# A helical minibinder against S100A13

A tryptophan stood out from one helix of the site on S100 calcium binding protein A13, with an aliphatic patch to one side and a run of basic residues farther along. Against this surface lay a 77-residue minibinder with three helices.

Target sequence: MATEPLTELEAAIETVVTTFVTFAGQEGRKGSLNASEFKELVTKQLPHLLKDVSLDEKMRSLDVNQDSELRFHEYWRLIGELAKGLRKDKMAKKK

Starting binder: MPSVADMTPAELKAEAKERADLAEEEAEELKDKNKKTAKKYAKFIKKLAKKNSDRMTLELLVNFSNIILVIVLHLAQ

This is the structural model for those sequences.
Amino acid sequence: MATEPLTELEAAIETVVTTFVTFAGQEGRKGSLNASEFKELVTKQLPHLLKDVSLDEKMRSLDVNQDSELRFHEYWRLIGELAKGLRKDKMAKKK
Amino acid sequence: MPSVADMTPAELKAEAKERADLAEEEAEELKDKNKKTAKKYAKFIKKLAKKNSDRMTLELLVNFSNIILVIVLHLAQ
């Protein structure tokens, strides 16, 4: 079976997805991040983009069903919010 | 600046299209494989946004379009 290597764009998307999978599986429950896993993910992988943010409050705002767990959809919403902020910065500085 | 959660389905469709269109425009500066991939994802986002009315799906597509655009802008540097 022949496969092409991932493009840089595909690799970046894969990193976003595998980051969730890595942290969500640490405590035996798969498919969601509990509060401890969420805070560890942010601290290790997003320390600059979520600096000065209350992680408890951020998690509550993302946790649609208020079960103290973040599903992939809710994590994806966080990534999209961060991307929107980065997009704004990059567009403002583009020549 | 309204958050995605405050948008109507019609606004979400328009936003996903706008961001995907920007990604296609910026993709013209990328190397061949990245350019094709970015345009493929942008077209996919627009197609699904047009055909879907589900709020959760539309929010995912808006967020996906933001992610694609940021990666494209990064690669174009």

All structures and effects on binding here were computed, and are presumably reasonable guesses rather than measurements. Each step applied one or more swaps to the incumbent, the best binder so far, and only swaps that improved on it were carried forward.

## Target Trp76 and the basic flank

Step 1, p.Leu60Phe + p.Ile68Leu, was predicted to be an improvement, and both swaps were kept. On the binder's third helix, Phe60 retained the leucine's packing and backbone hydrogen bond with target Trp76 but gave up target His73. Binder residue 68 shifted from target Ile13 to Leu9. Elsewhere, binder Asn34 gained a hydrogen bond to the Leu9 backbone, and binder Pro2 lost its bond to target Lys84. An aromatic ring may suit the tryptophan, but neither swap was tested alone.

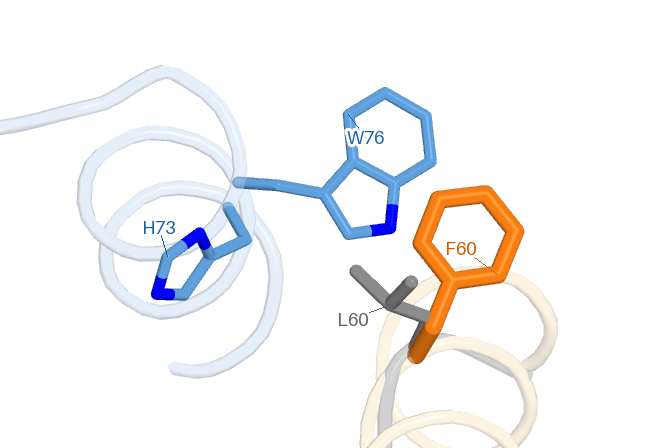
The p.Leu60Phe swap, with the old side chain gray, the new one orange, and target His73 and Trp76 blue. Each close-up shows one of several predicted models, with close polar atoms joined by dashes; the text follows the consensus of the predictions, so the two can differ.

For the p.Glu15Leu + p.Glu26Arg variant of step 2, predicted affinity fell sharply. In the binder's first helix, Glu15 had made no lasting contact, while Glu26 had formed a salt bridge with target Lys94. The variant could not be placed reliably on the target. Repulsion between arginine and lysine was plausible, though inseparable from the effect of the leucine.

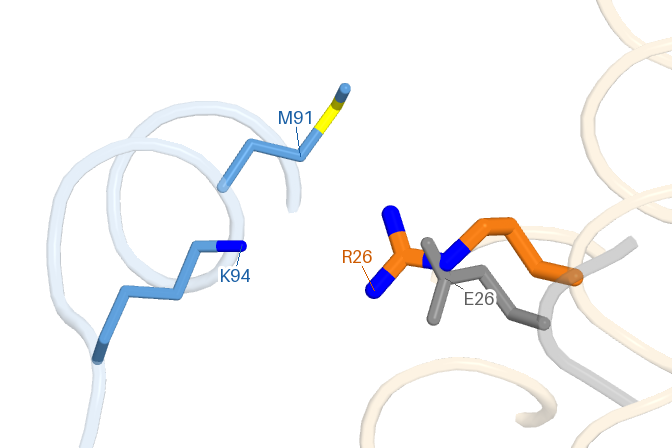
The p.Glu26Arg swap beside target Met91 and Lys94.

In step 3, p.Arg19Asn raised modelled binding and joined the incumbent. Arg19, on the binder's first helix, had rested against target Arg87, bringing positive charges together. Asn19 hydrogen-bonded to that arginine instead, and binder Val70 gained packing against target Lys90. Replacing a repulsive neighbor with a neutral polar partner probably explained the gain.

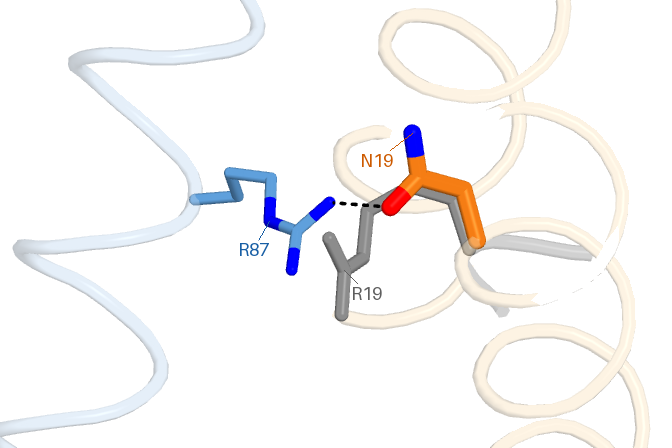
The p.Arg19Asn swap beside target Arg87.

Relative to the incumbent, p.Phe60Trp in step 4 was predicted to disfavor complex formation. Both rings packed against target Trp76, and the backbone hydrogen bond persisted, so the contacts did not explain the decline. The larger indole may have fitted less comfortably.

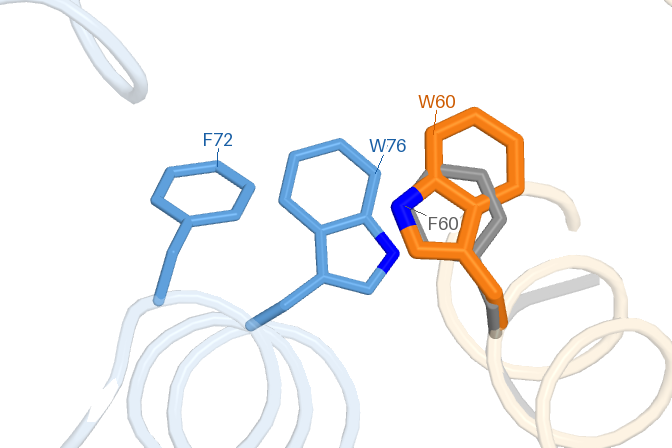
The p.Phe60Trp swap with target Phe72 and Trp76.

Step 5, p.Asn19Tyr + p.Phe64Val, was computed to be a large setback. Binder Asn19 had bonded to target Arg87, and Phe64, on the binder's third helix, had leaned on target Trp76. No trustworthy arrangement of the new complex emerged. Tyrosine might have crowded the arginine, or valine left the tryptophan poorly covered, but the blame could not be divided.

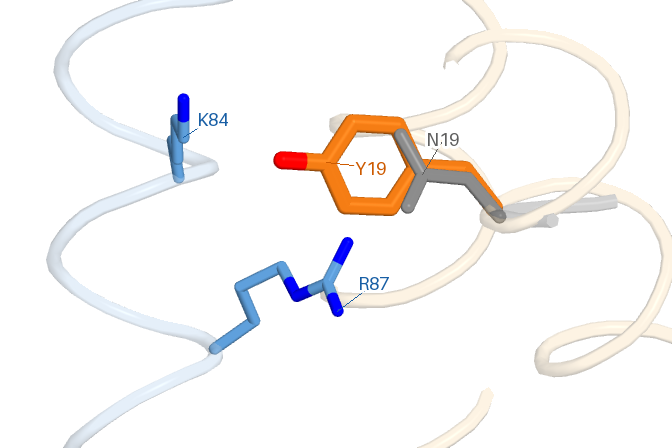
The p.Asn19Tyr swap near target Lys84 and Arg87, with the variant laid onto the earlier design's pose.

## Along the binder's third helix

For the p.Asn66Ala variant of step 6, expected affinity fell steeply. Binder Asn66 had packed against target Lys84 and hydrogen-bonded to target Arg87. Alanine kept only the packing, suggesting that a polar group mattered between these basic side chains.

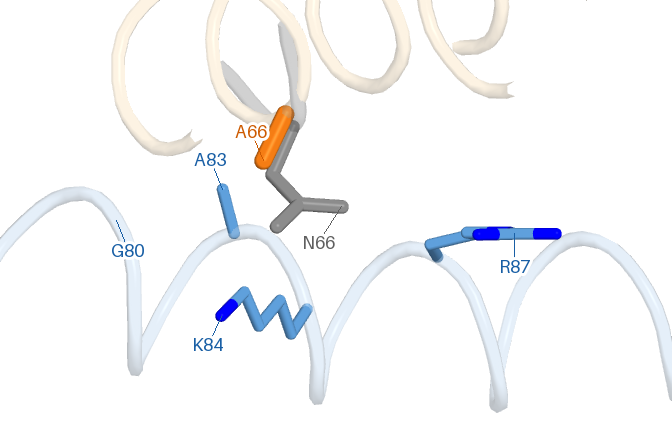
The p.Asn66Ala swap among target Gly80, Ala83, Lys84 and Arg87.

In step 7, p.Ile71Trp greatly lowered predicted binding. Binder Ile71 had nestled against target Leu9, Ala12 and Ile13, whereas tryptophan reached only Leu9. Binder Asn34 also lost its hydrogen bonds to target Glu8 and Leu9. New polar contacts, including a salt bridge from binder Glu15 to target Arg87, did not compensate. The ring was probably too bulky for this patch.

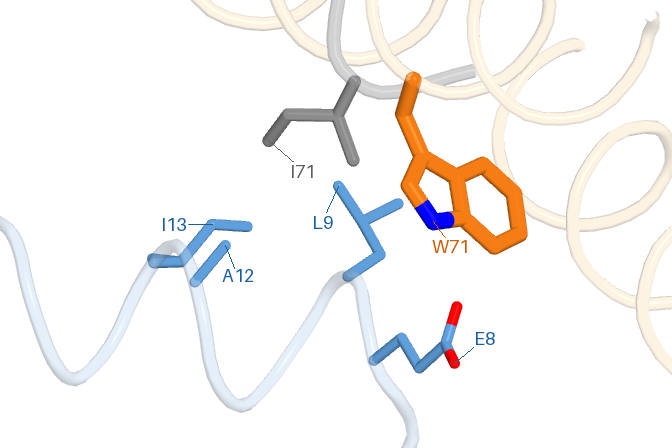
The p.Ile71Trp swap with target Glu8, Leu9, Ala12 and Ile13.

Against the incumbent, p.Asn66Asp in step 8 seemed to disfavor formation of the modelled complex. Aspartate kept the packing on target Lys84 and, in place of the asparagine's hydrogen bond, made salt bridges with target Lys84 and Arg87. These apparently favorable contacts did not account for the result. One possibility was that stripping water from the carboxylate cost more than the ion pairs returned.

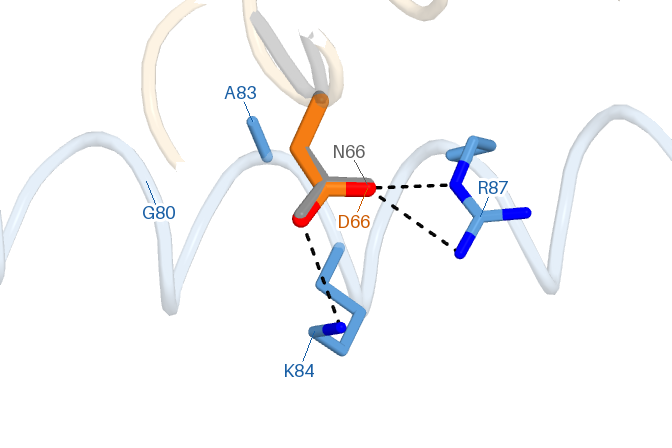
The p.Asn66Asp swap among target Gly80, Ala83, Lys84 and Arg87.

## Target Lys94, Gly80 and the aliphatic patch

Step 9, p.Glu26Trp, was predicted to be a wash, so the binder retained Glu26. The salt bridge with target Lys94 gave way to packing against the same residue. An indole can lie along a lysine's hydrocarbon stem, which perhaps repaid the lost charge pairing.

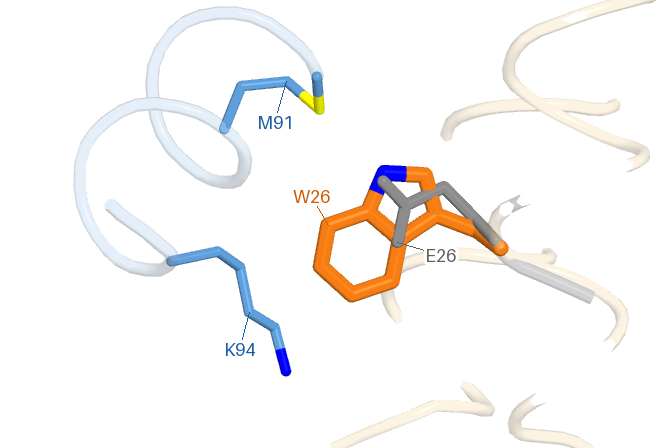
The p.Glu26Trp swap beside target Met91 and Lys94.

For the p.Asn63Tyr variant of step 10, computed affinity dropped far below the incumbent's. Tyrosine, like the asparagine on the binder's third helix, packed against target Arg77 and Gly80, while binder Leu73 lost contact with target Arg87. Glycine lets a neighboring helix approach closely, and a large ring there may have disturbed that approach.

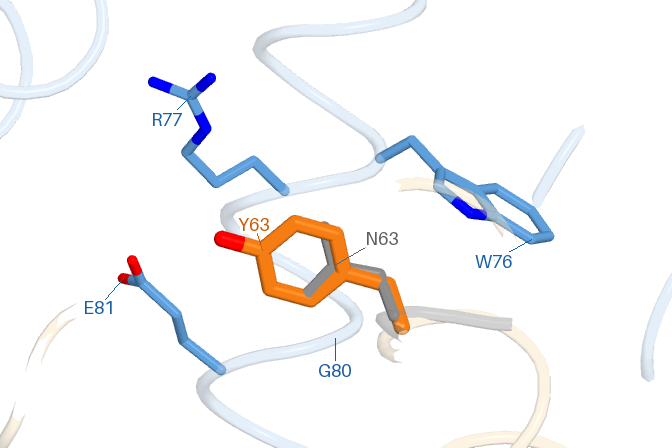
The p.Asn63Tyr swap with target Trp76, Arg77, Gly80 and Glu81.

In step 11, p.Ile71Val lowered modelled binding severely. Valine still met target Leu9 and Ala12 but no longer reached Ile13, and binder Asn34 lost its bond to the Leu9 backbone. Taken with the tryptophan result, this suggested a closely sized space, sensitive even to the removal of one carbon.

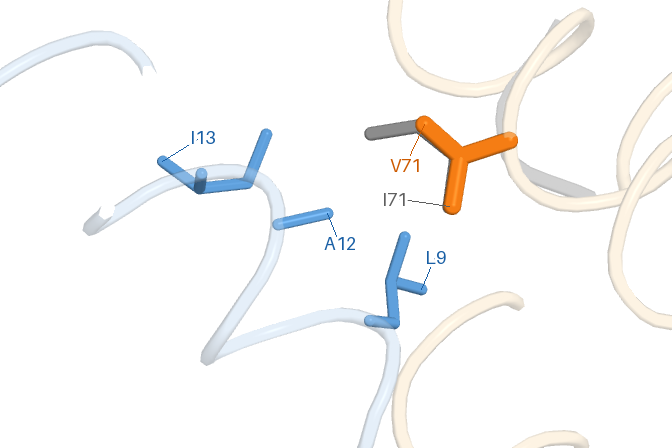
The p.Ile71Val swap with target Leu9, Ala12 and Ile13.

Relative to the incumbent, p.Asn63Leu in step 12 was expected to disfavor complex formation strongly. Leucine added target Trp76 to the existing contacts with Arg77 and Gly80. Binder Met1 settled against target Lys84, while binder Asn34 lost its bond to the backbone of target Leu9. The extra packing did not help, possibly because a branched nonpolar group suited this tight spot less than a flat amide.

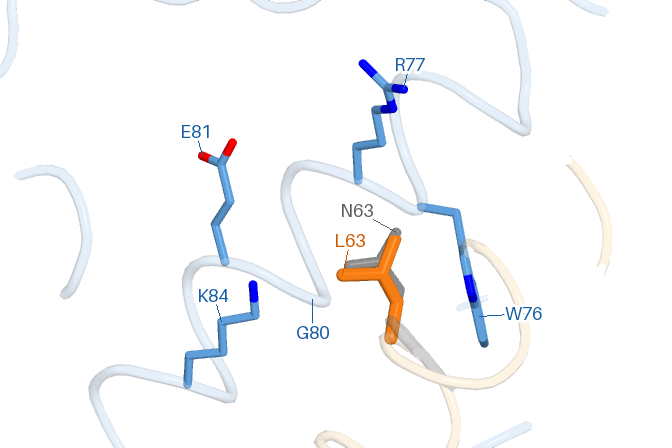
The p.Asn63Leu swap with target Trp76, Arg77, Gly80, Glu81 and Lys84.

## Beside target Arg87 and Lys84

Step 13, p.Asn19Asp, came out about even in the prediction, and binder Asn19 stayed. Its hydrogen bond to target Arg87 became a salt bridge in the variant, with no evident benefit. The earlier gain here may therefore have come mostly from removing the binder's arginine.

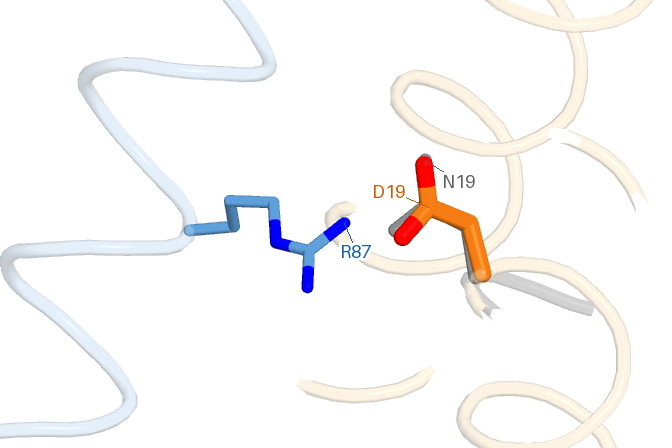
The p.Asn19Asp swap beside target Arg87.

For the p.Met1Ser variant of step 14, predicted affinity rose, and it became the incumbent. In the binder's N-terminal loop, methionine had only grazed target Lys84, whereas serine hydrogen-bonded to it. A small polar residue presumably made a better partner for the charged amine.

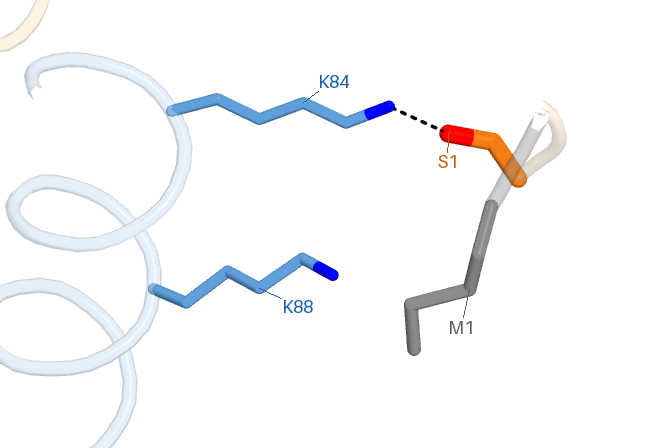
The p.Met1Ser swap near target Lys84 and Lys88.

## Center and rim of the interface

In step 15, p.Asn63Gln lowered computed binding. Binder Asn63 had packed only against target Gly80 in this incumbent. Glutamine also reached target Arg77, while binder Glu26 lost its packing on target Lys94. Keeping the amide seemed less costly than introducing leucine or tyrosine, but the extra length apparently still fitted poorly.

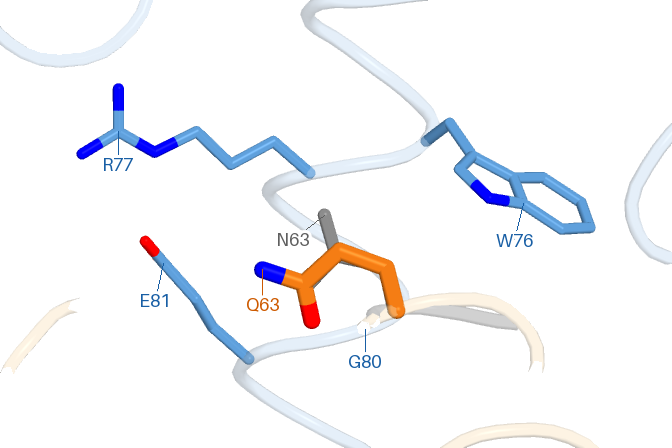
The p.Asn63Gln swap with target Trp76, Arg77, Gly80 and Glu81.

Compared with the incumbent, p.Phe60Ile in step 16 was predicted to disfavor complex formation heavily. The packing and backbone hydrogen bond with target Trp76 dwindled to a glancing contact. Target Ile13 lost binder Ile71 and met binder Tyr41 instead, among other shifts. A shorter, beta-branched side chain probably could not replace the broad face of the ring.

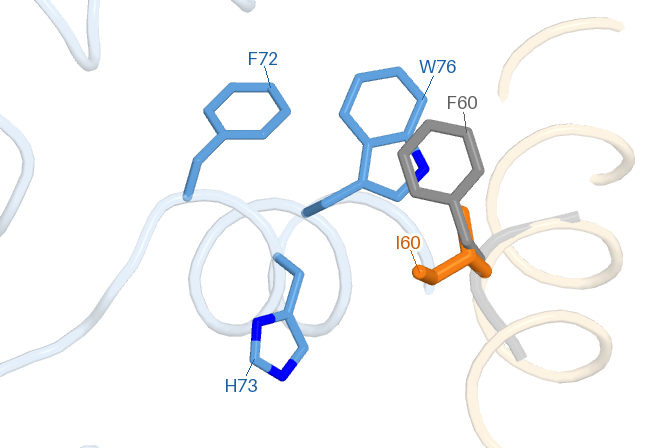
The p.Phe60Ile swap with target Phe72, His73 and Trp76.

Step 17, p.Glu26Ile + p.Tyr41Leu, was a major predicted setback. Binder residue 26 lost its packing and salt bridge with target Lys94 and found no stable partner. On the binder's second helix, Leu41 touched target Leu9 as tyrosine had, but binder Ile71 slipped off target Ile13. Either swap, or both, could have been responsible.

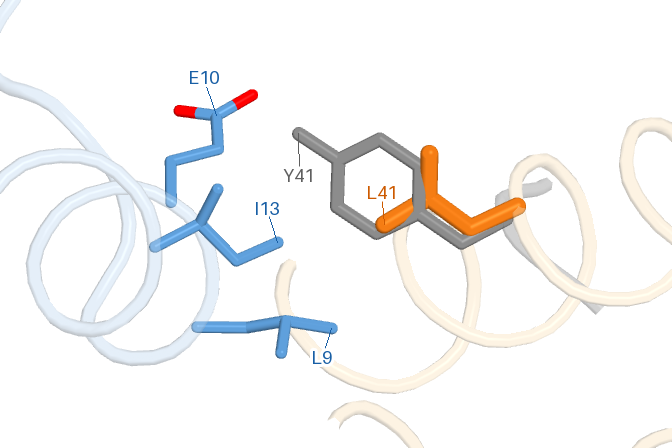
The p.Tyr41Leu swap with target Leu9, Glu10 and Ile13.

For the p.Asn66Ser variant of step 18, modelled affinity fell. Serine lost the hydrogen bond to target Arg87 and merely brushed target Gly80, Ala83 and Lys84. Binder Ile67 and Val70 also lost their packing on Ala83 and Arg87, respectively. Although polar, serine seemed too short to stand in for asparagine.

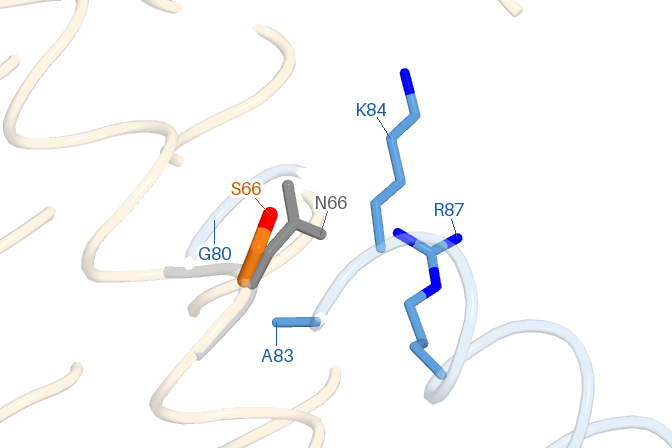
The p.Asn66Ser swap among target Gly80, Ala83, Lys84 and Arg87.

## The whole interface

The best design overall came from step 14 and carried p.Met1Ser + p.Arg19Asn + p.Leu60Phe + p.Ile68Leu. It was predicted to bind far better than the start, with a confidently modelled interface.

Final binder: SPSVADMTPAELKAEAKENADLAEEEAEELKDKNKKTAKKYAKFIKKLAKKNSDRMTLEFLVNFSNILLVIVLHLAQ

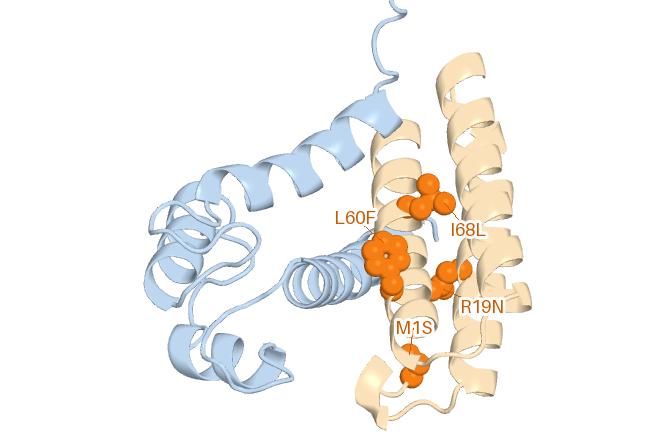
The final complex, with the target pale blue, the binder pale orange, and side chains that differ from the start as orange spheres.

The predictions favored an interface carried by the binder's third helix. Its Phe60, Phe64 and Ile67 gathered around target Trp76, its Leu68, Ile71 and Leu75 covered the patch around target Leu9, and its Val70 and Leu73 lay along target Arg87 and Lys90. Where tested alone, the hydrophobic positions were particular about shape: phenylalanine outperformed tryptophan and isoleucine at 60, and isoleucine far outperformed valine and tryptophan at 71.

Among the binder's polar positions, the predictions preferred asparagine at 63, facing target Gly80, and at 66, reaching target Arg87. They accepted asparagine or aspartate at 19, favored serine over methionine at 1, and allowed glutamate or tryptophan at 26, both of which engaged target Lys94. They argued against a positive charge beside target Arg87, larger or nonpolar side chains at binder position 63, and shorter or acidic ones at binder position 66, even when a swap appeared to add contacts.